Engineer: The target is a MADS-box domain-containing protein from Pleosporales: MTPTSRQALPHTRSRRAANNNFQKLTKTLHQKLTKLCLEYDTQVYFLAYRNGRFSGFVSANEAGQPWLPPGQETLVGLTHY

The starting antibody Fv, numbered sequentially along each chain, is: VH: QVQLVQSGAEVKKPGSSVKVSCKASGGTYFNYAYSWVRQAPGQGLEWMGWIVLSDGDTNYAQKFQGRVIITADESSNTAYMELNSLKSEDTAVYYCAKRVLLALIENGKPPPKGKPIWGQGTMVTVSS VL: DIVLTQTPLSLPVSLGDQASISCRSSQSLLDSNGNNRLHWYLQKPGQSPKLLIYKASNRSSGVPDRFSGSGSGTDFTLKISRVEAEDLGVYFCSQSRPGVPPTFGAGTKLELK

Backbone model:
């Protein structure tokens, strides 16, 4: 019996399955956000942080320019007139 | 940059059908709304319909409802427009145009910017 | 459907002239976010249309500042302060008001006298 014959642990498969599920969910989210932009004339910005990386989606106008949402400071200021 | 390459010119008889393809090549970070717009010789532009590539949602202009079928193949990044029951009035250059609806955000990259792009056009001539 | 009426249909000019093109909409193009959903395209001879101005007054990237758009609601204008040879072609206005089919004006041909 050698220790190397037991290195294929189930948690490696669980990490791959979790990454596949994350990608499937983000594709579904992409489709839903696209419907909001088209059907409800909505500007969206979605940002996720996972495994030390940023990813997300942002709506674009008719010239293909991404929407620039207000920063948190600006957004809070809008509510304190 | 992204290019849209359309299928070649076609000569058709009245009553027949035509199917024009539009393949996107190159580019990155796109979401899929393709419009089909036609231009009769010496005339203006006329919107026919659009498709969202990722889910196949379509919307047709009332004038073409029942005669036009817009489809897409996400795996080949290609949109199609089929026009049935052709008449001489359907003689036109047919354009596809792509618009970015939702751009990807990736670590270390600015969100992509891209003007709407148009294919080179496909001349369809309907004559007896 | 929203009808866009362009005037003039033909605009003969000399190089260096100022040019002005009108687009009138049968319905307001002001959306719920306060944007005028009116756009201008140029189709040069033998080419497909290219976006010049979006949302009435915003220049697309790479468009020279001699092009300007103005107007609101139903009345819109495209101006070229000094016409150059590369500006010749057909100009179209278009609308993208949410919930209705997009439409185009009939076009204005900018040509040399």
């Amino acid at each position: 019996m050698t220790p190397t014959s037991r290195q294929a642990l189930p948690h490696t498969r669980s990490r791959r399955a979790a990454n596949n599920n994350f990608q499937k969910l983000t594709k579904t989210l992409h489709q839903k956000l696209t419907k909001l932009c088209l059907e409800y004339d909505t500007q969206v910005y979605f940002l996720a942080y996972r495994n030390g990386r940023f990813s997300g989606f942002v709506s674009a106008n008719e010239a293909g320019q991404p929407w620039l949402p207000p920063g948190q400071e600006t957004l809070v200021g809008l509510t304190h007139y | 940059q992204v290019q849209l390459v359309q299928s070649g010119a076609e000569v058709k008889k009245p009553g027949s059908s035509v199917k024009v393809s539009c393949k996107a090549s190159g580019g990155t970070y796109f979401n899929y709304a393709y419009s089909w717009v036609r231009q009769a010789p010496g005339q203006g532009l006329e919107w026919m319909g659009w498709i969202v590539l990722s889910d196949g949602d379509t919307n047709y202009a009332q004038k073409f409802q029942g005669r036009v079928i817009i489809t897409a193949d996400e795996s080949s990044n290609t949109a199609y427009m089929e026009l049935n029951s052709l008449k001489s009035e359907d003689t036109a250059v047919y354009y596809c145009a792509k618009r970015v609806l939702l751009a990807l955000i990736e670590n270390g990259k600015p969100p992509p910017k891209g003007k709407p792009i148009w294919g080179q056009g496909t001349m369809v001539t309907v004559s007896s | 459907d929203i009808v866009l009426t362009q005037t003039p249909l033909s605009l003969p000019v000399s190089l260096g002239d100022q040019a002005s093109i009108s687009c009138r909409s049968s319905q307001s193009l002001l959306d719920s976010n306060g944007n005028n959903r009116l756009h201008w395209y140029l189709q040069k001879p033998g080419q497909s249309p290219k976006l010049l101005i979006y949302k009435a007054s915003n220049r697309s990237s790479g468009v020279p500042d001699r092009f300007s758009g103005s107007g609101s609601g139903t009345d819109f204008t495209l101006k070229i302060s000094r016409v150059e040879a590369e500006d010749l072609g057909v100009y179209f206005c278009s609308q993208s008001r949410p919930g209705v089919p997009p439409t185009f004006g009939a076009g204005t041909k900018l040509e040399l006298k």

Analyst: Every structure and binding outcome here is predicted by computation rather than measured.

Engineer: What does light-chain p.Tyr54Val do?

Analyst: It is about level with the start by the score, so it is not kept. This framework position loses its hydrogen bond to target Gln65, but valine still touches Ala63 and adds packing on Glu62, which may compensate.

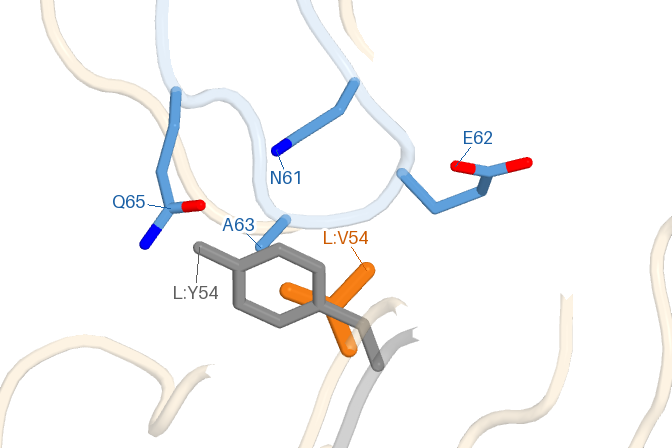
Light-chain p.Tyr54Val near target Glu62, Ala63 and Gln65, with the old side chain gray, the new orange and target residues blue. Here and below, any dashes link polar atoms that lie close in one sampled model; the text follows the consensus of the predictions, so the two can differ.

Engineer: And light-chain p.Arg37Lys?

Analyst: Predicted binding is essentially unchanged, and the start remains the current lead. Lysine reproduces this CDR-L1 arginine's salt bridges to target Asp41 and Glu62, suggesting that either positive side chain serves.

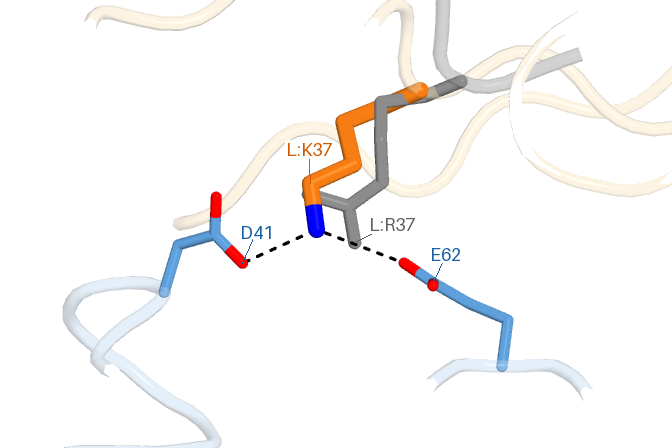
Light-chain p.Arg37Lys beside target Asp41 and Glu62.

Engineer: What about heavy-chain p.Trp50Pro / light-chain p.Tyr54Arg?

Analyst: That candidate is less likely to bind, by the model, and is dropped. It removes the CDR-H2 tryptophan resting on target Leu38 and the tyrosine bonded to target Gln65. Its placement is uncertain, and neither swap can be blamed alone.

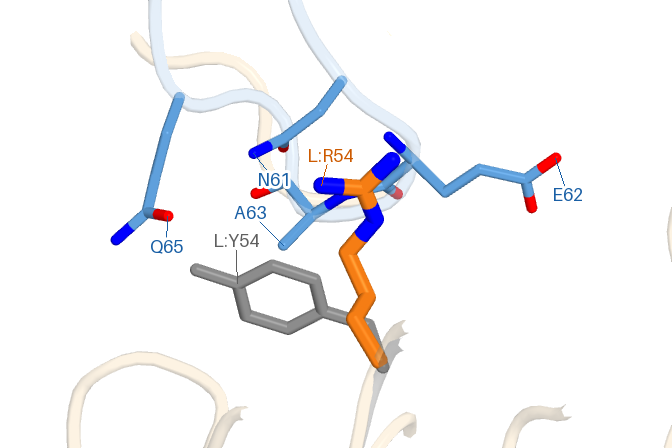
Light-chain p.Tyr54Arg, laid onto the earlier design's pose, near target Asn61, Glu62, Ala63 and Gln65.

Engineer: How does heavy-chain p.Leu101Tyr/p.Leu104Trp / light-chain p.Tyr54Leu fare?

Analyst: It is far inferior by the score, so the start stays. In CDR-H3, Leu101 originally meets target Thr34 and Leu38, while Leu104 meets target Phe57. Larger rings may not fit there, but no reliable complex emerges to confirm that.

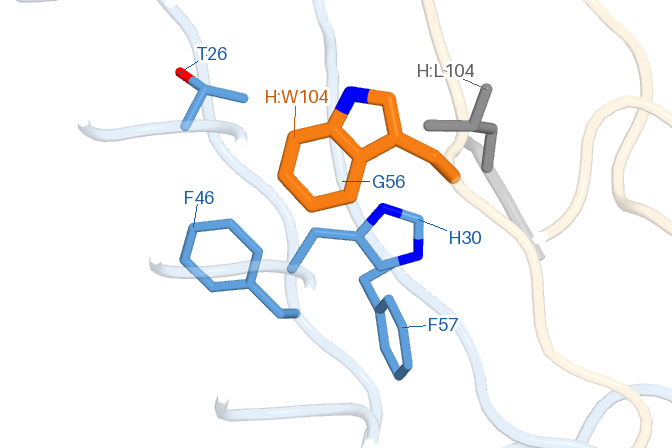
Heavy-chain p.Leu104Trp near target His30, Phe46 and Phe57.

Engineer: And heavy-chain p.Glu106Ile?

Analyst: It is expected to be a much weaker binder and is discarded. This CDR-H3 glutamate only grazes target Phe54, and the variant cannot be placed reliably, so the contacts leave the drop unexplained.

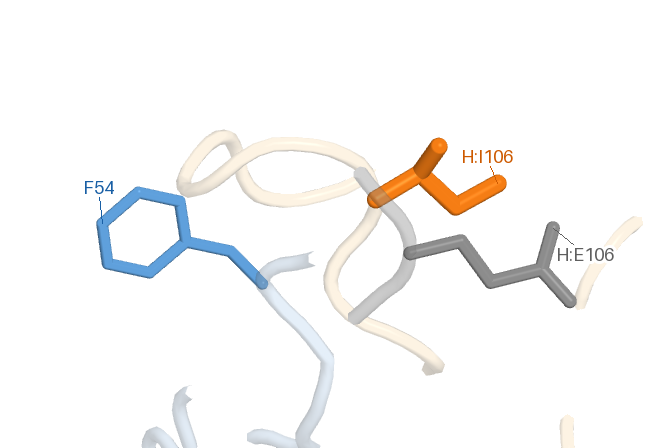
Heavy-chain p.Glu106Ile beside target Phe54.

Engineer: What comes of heavy-chain p.Asn31Ile/p.Ala103Tyr / light-chain p.Asp31Thr?

Analyst: This candidate is superior by the score and becomes the current lead. Heavy-chain Tyr103 keeps the backbone bond to target Val58, adds packing on Val58, Ala60, Gly64 and Pro66, and hydrogen-bonds to Gly64's backbone. In CDR-H1, Ile31 rests on target His30, which asparagine only brushes. In CDR-L1, Thr31 replaces a negative charge near target Asp41 with a hydrogen bond. Fuller packing and less repulsion may both contribute.

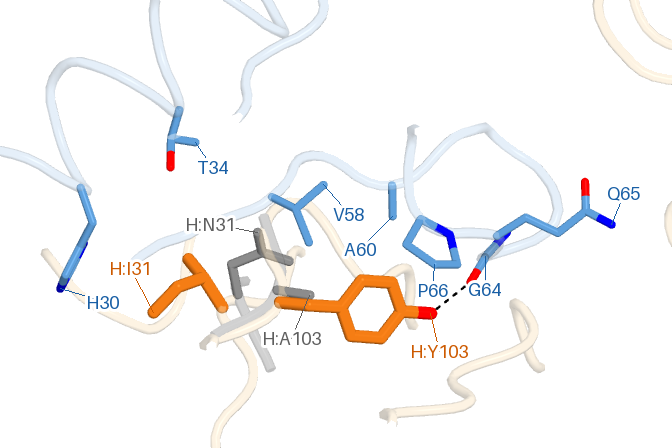
Heavy-chain p.Ala103Tyr/p.Asn31Ile with target His30, Val58, Ala60, Gly64 and Pro66.

Engineer: From there, what does light-chain p.Tyr54Arg do?

Analyst: Binding is much less likely, by the model, so tyrosine stays. Hydrogen bonds to target Asn61 and Gln65 give way to one with Glu62's backbone, and heavy-chain Arg99 loses its packing on Glu62. Since the start tolerates valine here, the trouble may be a long, positive side chain disturbing its neighbors.

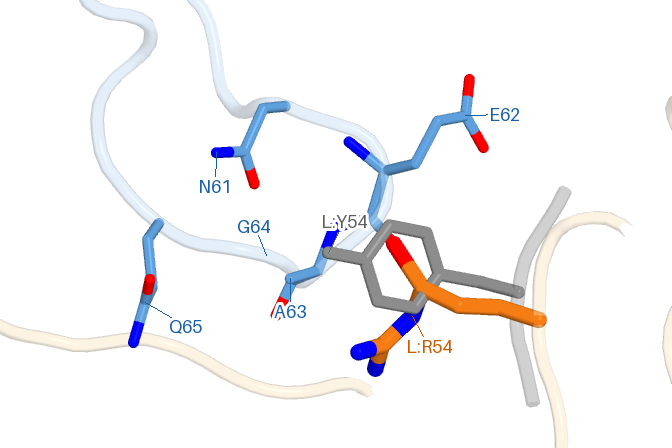
Light-chain p.Tyr54Arg beside target Asn61 through Gln65.

Engineer: And heavy-chain p.Leu104Ile?

Analyst: The score hardly moves, and leucine is retained. Isoleucine, similarly sized and hydrophobic, also lies against target Phe57.

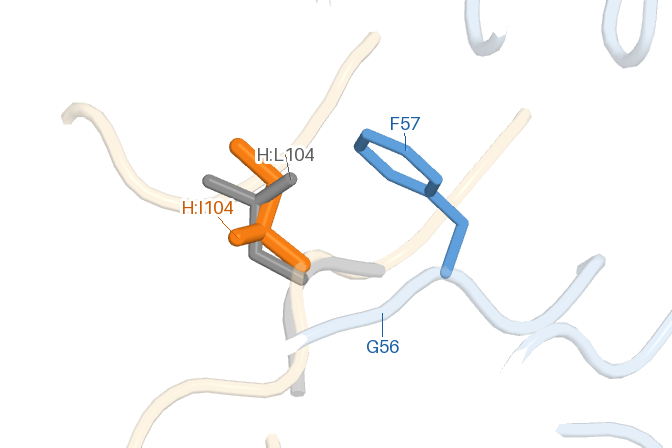
Heavy-chain p.Leu104Ile near target Gly56 and Phe57.

Engineer: How about heavy-chain p.Asp55Thr/p.Leu104Asn / light-chain p.Tyr54Thr?

Analyst: A weaker binder is expected, so the current lead stands. Heavy-chain Thr55 still meets target Gln31, but polar Asn104 scarcely reaches target Phe57. Light-chain Thr54 bonds to target Glu62 while giving up tyrosine's packing and its bonds to Asn61 and Gln65. The salt bridge from heavy-chain Asp57 to target Lys35 also goes, leaving several possible causes.

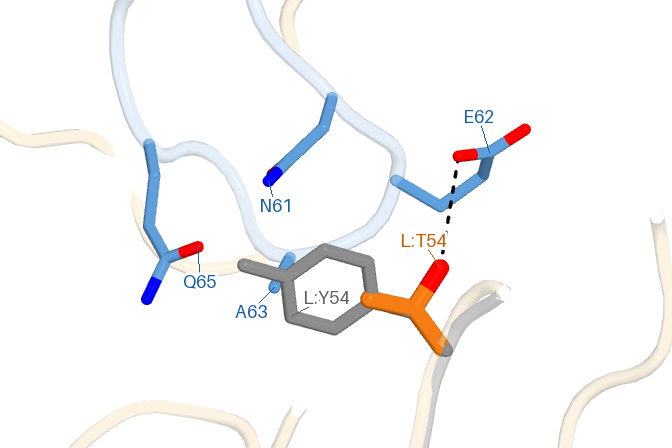
Light-chain p.Tyr54Thr with target Asn61, Glu62, Ala63 and Gln65.

Engineer: What happens with heavy-chain p.Arg99Asn/p.Lys115Leu?

Analyst: By the score it is far inferior, and it is set aside. In the current lead, Arg99 lies against target Glu62 and Lys115 skims target Ala63. Removing positive charge from CDR-H3 near an acidic residue may hurt, though the variant has no dependable modelled complex.

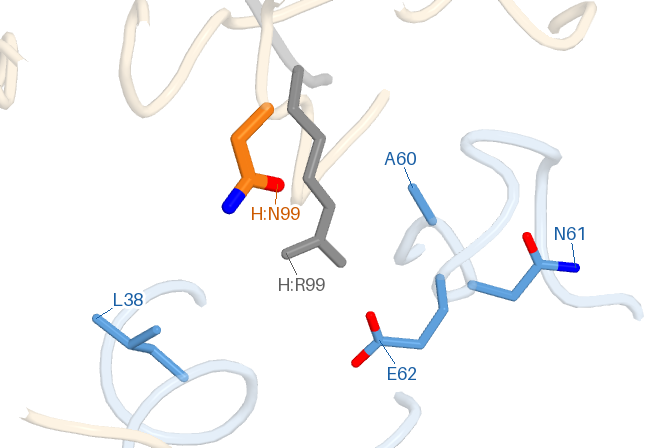
Heavy-chain p.Arg99Asn near target Leu38, Ala60 and Glu62.

Engineer: And heavy-chain p.Ser54Leu/p.Tyr103Ala?

Analyst: It is less likely to bind, by the model, and is not adopted. Leu54 in CDR-H2 packs against target Lys27 and His30, which serine hardly reaches. Ala103, however, keeps only the backbone bond to target Val58. Losing the ring's contacts plausibly outweighs the gain.

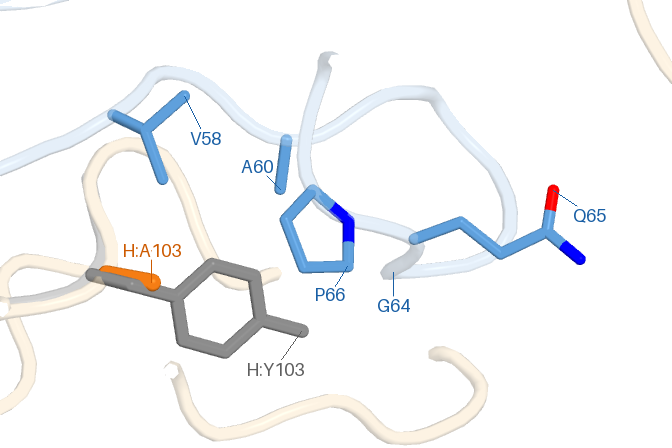
Heavy-chain p.Tyr103Ala beside target Val58, Ala60, Gly64 and Pro66.

Engineer: What about heavy-chain p.Leu102Ala / light-chain p.Gly99Arg?

Analyst: It is expected to be a stronger binder and takes over as the current lead. Where glycine has no stable contact, Arg99 in CDR-L3 lies against target Glu39 and Tyr40 and bonds to Glu39's backbone. Heavy-chain Ala102 keeps target Phe57 but releases His30 and Ser59. Heavy-chain Ile31 shifts to target Phe57, and Leu104 picks up target His30. The new arginine contacts, the repacking or both could be responsible.

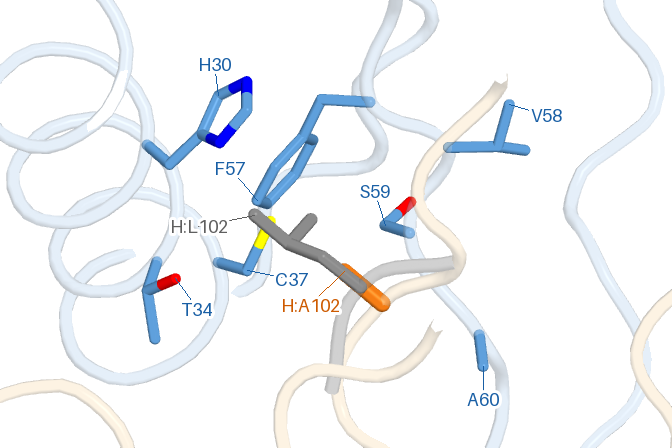
Heavy-chain p.Leu102Ala near target His30, Phe57 and Ser59.

Engineer: How does heavy-chain p.Gly114Ser / light-chain p.Thr31Gln compare?

Analyst: It is about as likely to bind, by the model, and is not kept. Heavy-chain position 114 remains marginal to the interface. Light-chain Gln31 loses threonine's hydrogen bond to target Asp41, but light-chain Asn33 gains one, perhaps offsetting the loss.

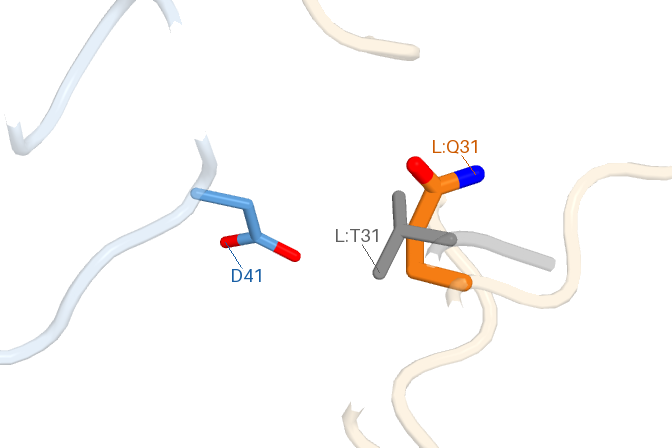
Light-chain p.Thr31Gln beside target Asp41.

Engineer: And light-chain p.Tyr54Arg on the current lead?

Analyst: Again a much weaker binder is expected, and tyrosine remains. The bonds to target Asn61 and Gln65 disappear, and heavy-chain Arg99 loses its salt bridge to target Glu62. That fits the idea that another arginine disrupts this patch.

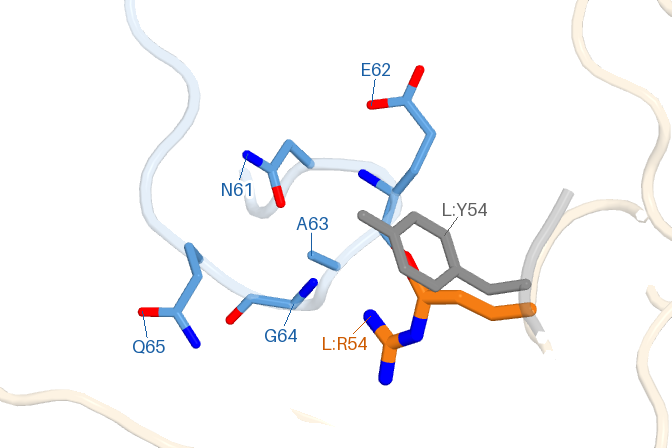
Light-chain p.Tyr54Arg with target Asn61 through Gln65.

Engineer: What does heavy-chain p.Gly114Gln do?

Analyst: It is superior by the score and becomes the current lead. Glycine only brushes target Gly64, and glutamine only brushes Ala63 and Gly64, so direct contacts explain little. Heavy-chain Arg99 gains a hydrogen bond to the backbone of target Ala60, hinting at an indirect effect on CDR-H3's shape.

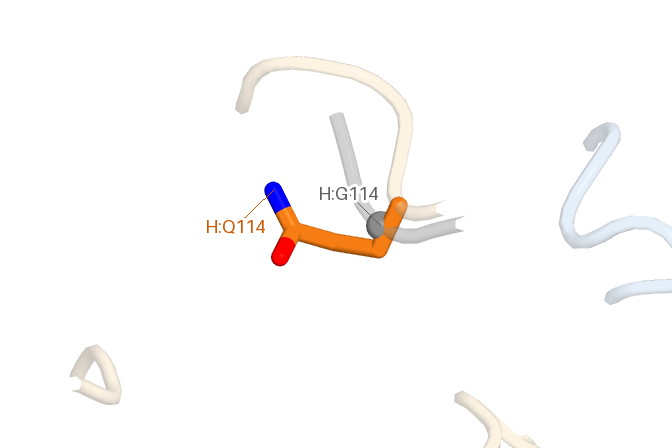
Heavy-chain p.Gly114Gln, with no target residue close enough to be drawn.

Engineer: And heavy-chain p.Ile31Asn/p.Tyr103Ala / light-chain p.Arg99Gly?

Analyst: These reversions make binding less likely, by the model, and are dropped. Heavy-chain Asn31 trades packing on target Phe57 for a hydrogen bond to Thr34. Heavy-chain Ala103 loses the ring's contacts with target Ala60, Gly64 and Pro66, and light-chain Gly99 lets go of target Glu39 and Tyr40. This supports the replaced side chains as a group.

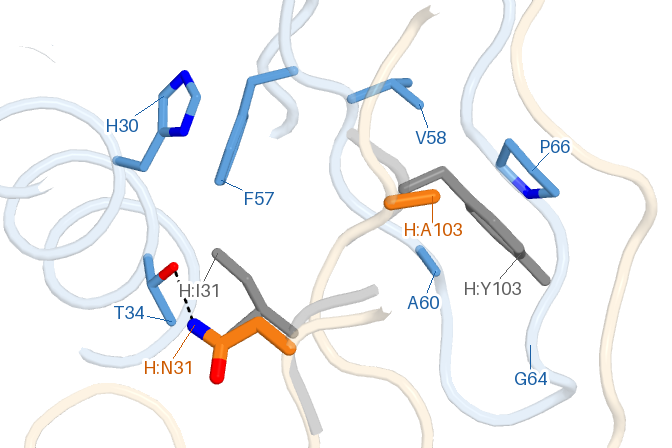
Heavy-chain p.Tyr103Ala/p.Ile31Asn near target Thr34, Phe57, Ala60, Gly64 and Pro66.

Engineer: What about light-chain p.Arg37Lys/p.Ser96Asp?

Analyst: It roughly ties by the score, so the current lead holds. Lysine preserves the salt bridges to target Asp41 and Glu62. Asp96 in CDR-L3 puts a negative charge near target Glu62, which serine only skims, yet the pair shows no clear penalty.

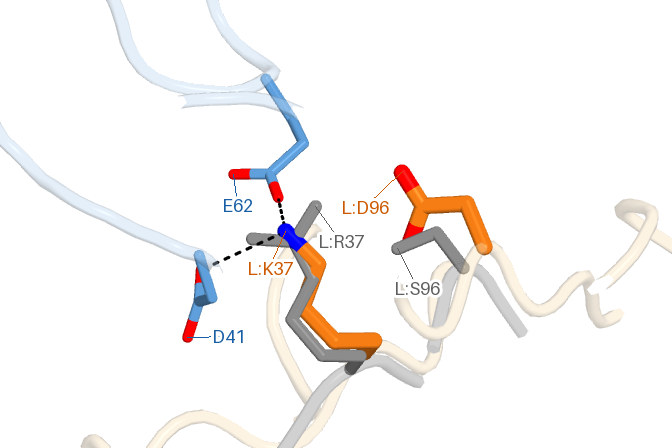
Light-chain p.Arg37Lys/p.Ser96Asp beside target Asp41 and Glu62.

Engineer: Which design is best overall?

Analyst: The one carrying heavy-chain p.Asn31Ile/p.Leu102Ala/p.Ala103Tyr/p.Gly114Gln / light-chain p.Asp31Thr/p.Gly99Arg. It is far superior to the start by the score, with a confidently predicted interface: VH: QVQLVQSGAEVKKPGSSVKVSCKASGGTYFIYAYSWVRQAPGQGLEWMGWIVLSDGDTNYAQKFQGRVIITADESSNTAYMELNSLKSEDTAVYYCAKRVLAYLIENGKPPPKQKPIWGQGTMVTVSS VL: DIVLTQTPLSLPVSLGDQASISCRSSQSLLTSNGNNRLHWYLQKPGQSPKLLIYKASNRSSGVPDRFSGSGSGTDFTLKISRVEAEDLGVYFCSQSRPRVPPTFGAGTKLELK

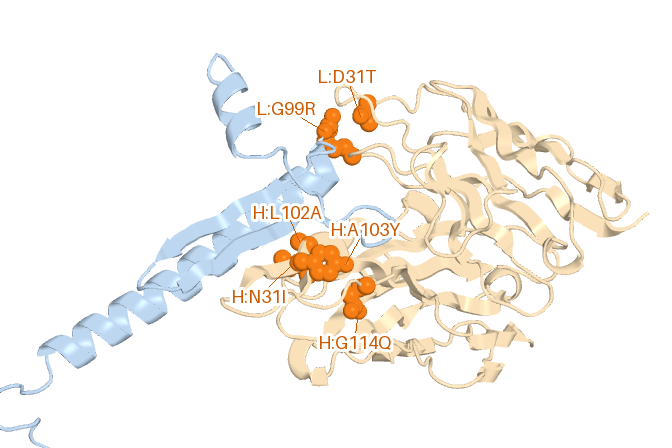
The final complex, with the target pale blue, the binder pale orange and side chains that differ from the start as orange spheres.

Engineer: So what does this target want from a binder?

Analyst: The predictions favor a CDR-H3 that pairs with the target's strand, through backbone bonds from heavy-chain Leu101, Tyr103, Ile105 and Asn107 to target Ala60, Val58, Gly56 and Phe54. Around that, they favor an aromatic ring at heavy-chain 103 and hydrophobic side chains at 31, 102 and 104 against target His30 and Phe57, with alanine sufficient at 102. Heavy-chain Trp50 covers target Leu38, and glutamine is preferred to glycine at heavy-chain 114.

For the target's acidic patch of Glu39, Asp41 and Glu62, they favor arginine or lysine at light-chain 37, a neutral polar residue at light-chain 31, and arginine at position 99 of each chain. Several of these preferences rest on combined swaps.

The predictions argue most clearly against arginine at light-chain 54 and isoleucine at heavy-chain 106. Less certainly, because the swaps come in groups, they disfavor heavy-chain changes that put proline at 50, bulky rings at 101 and 104, asparagine at 104, or neutral residues at 99 and 115.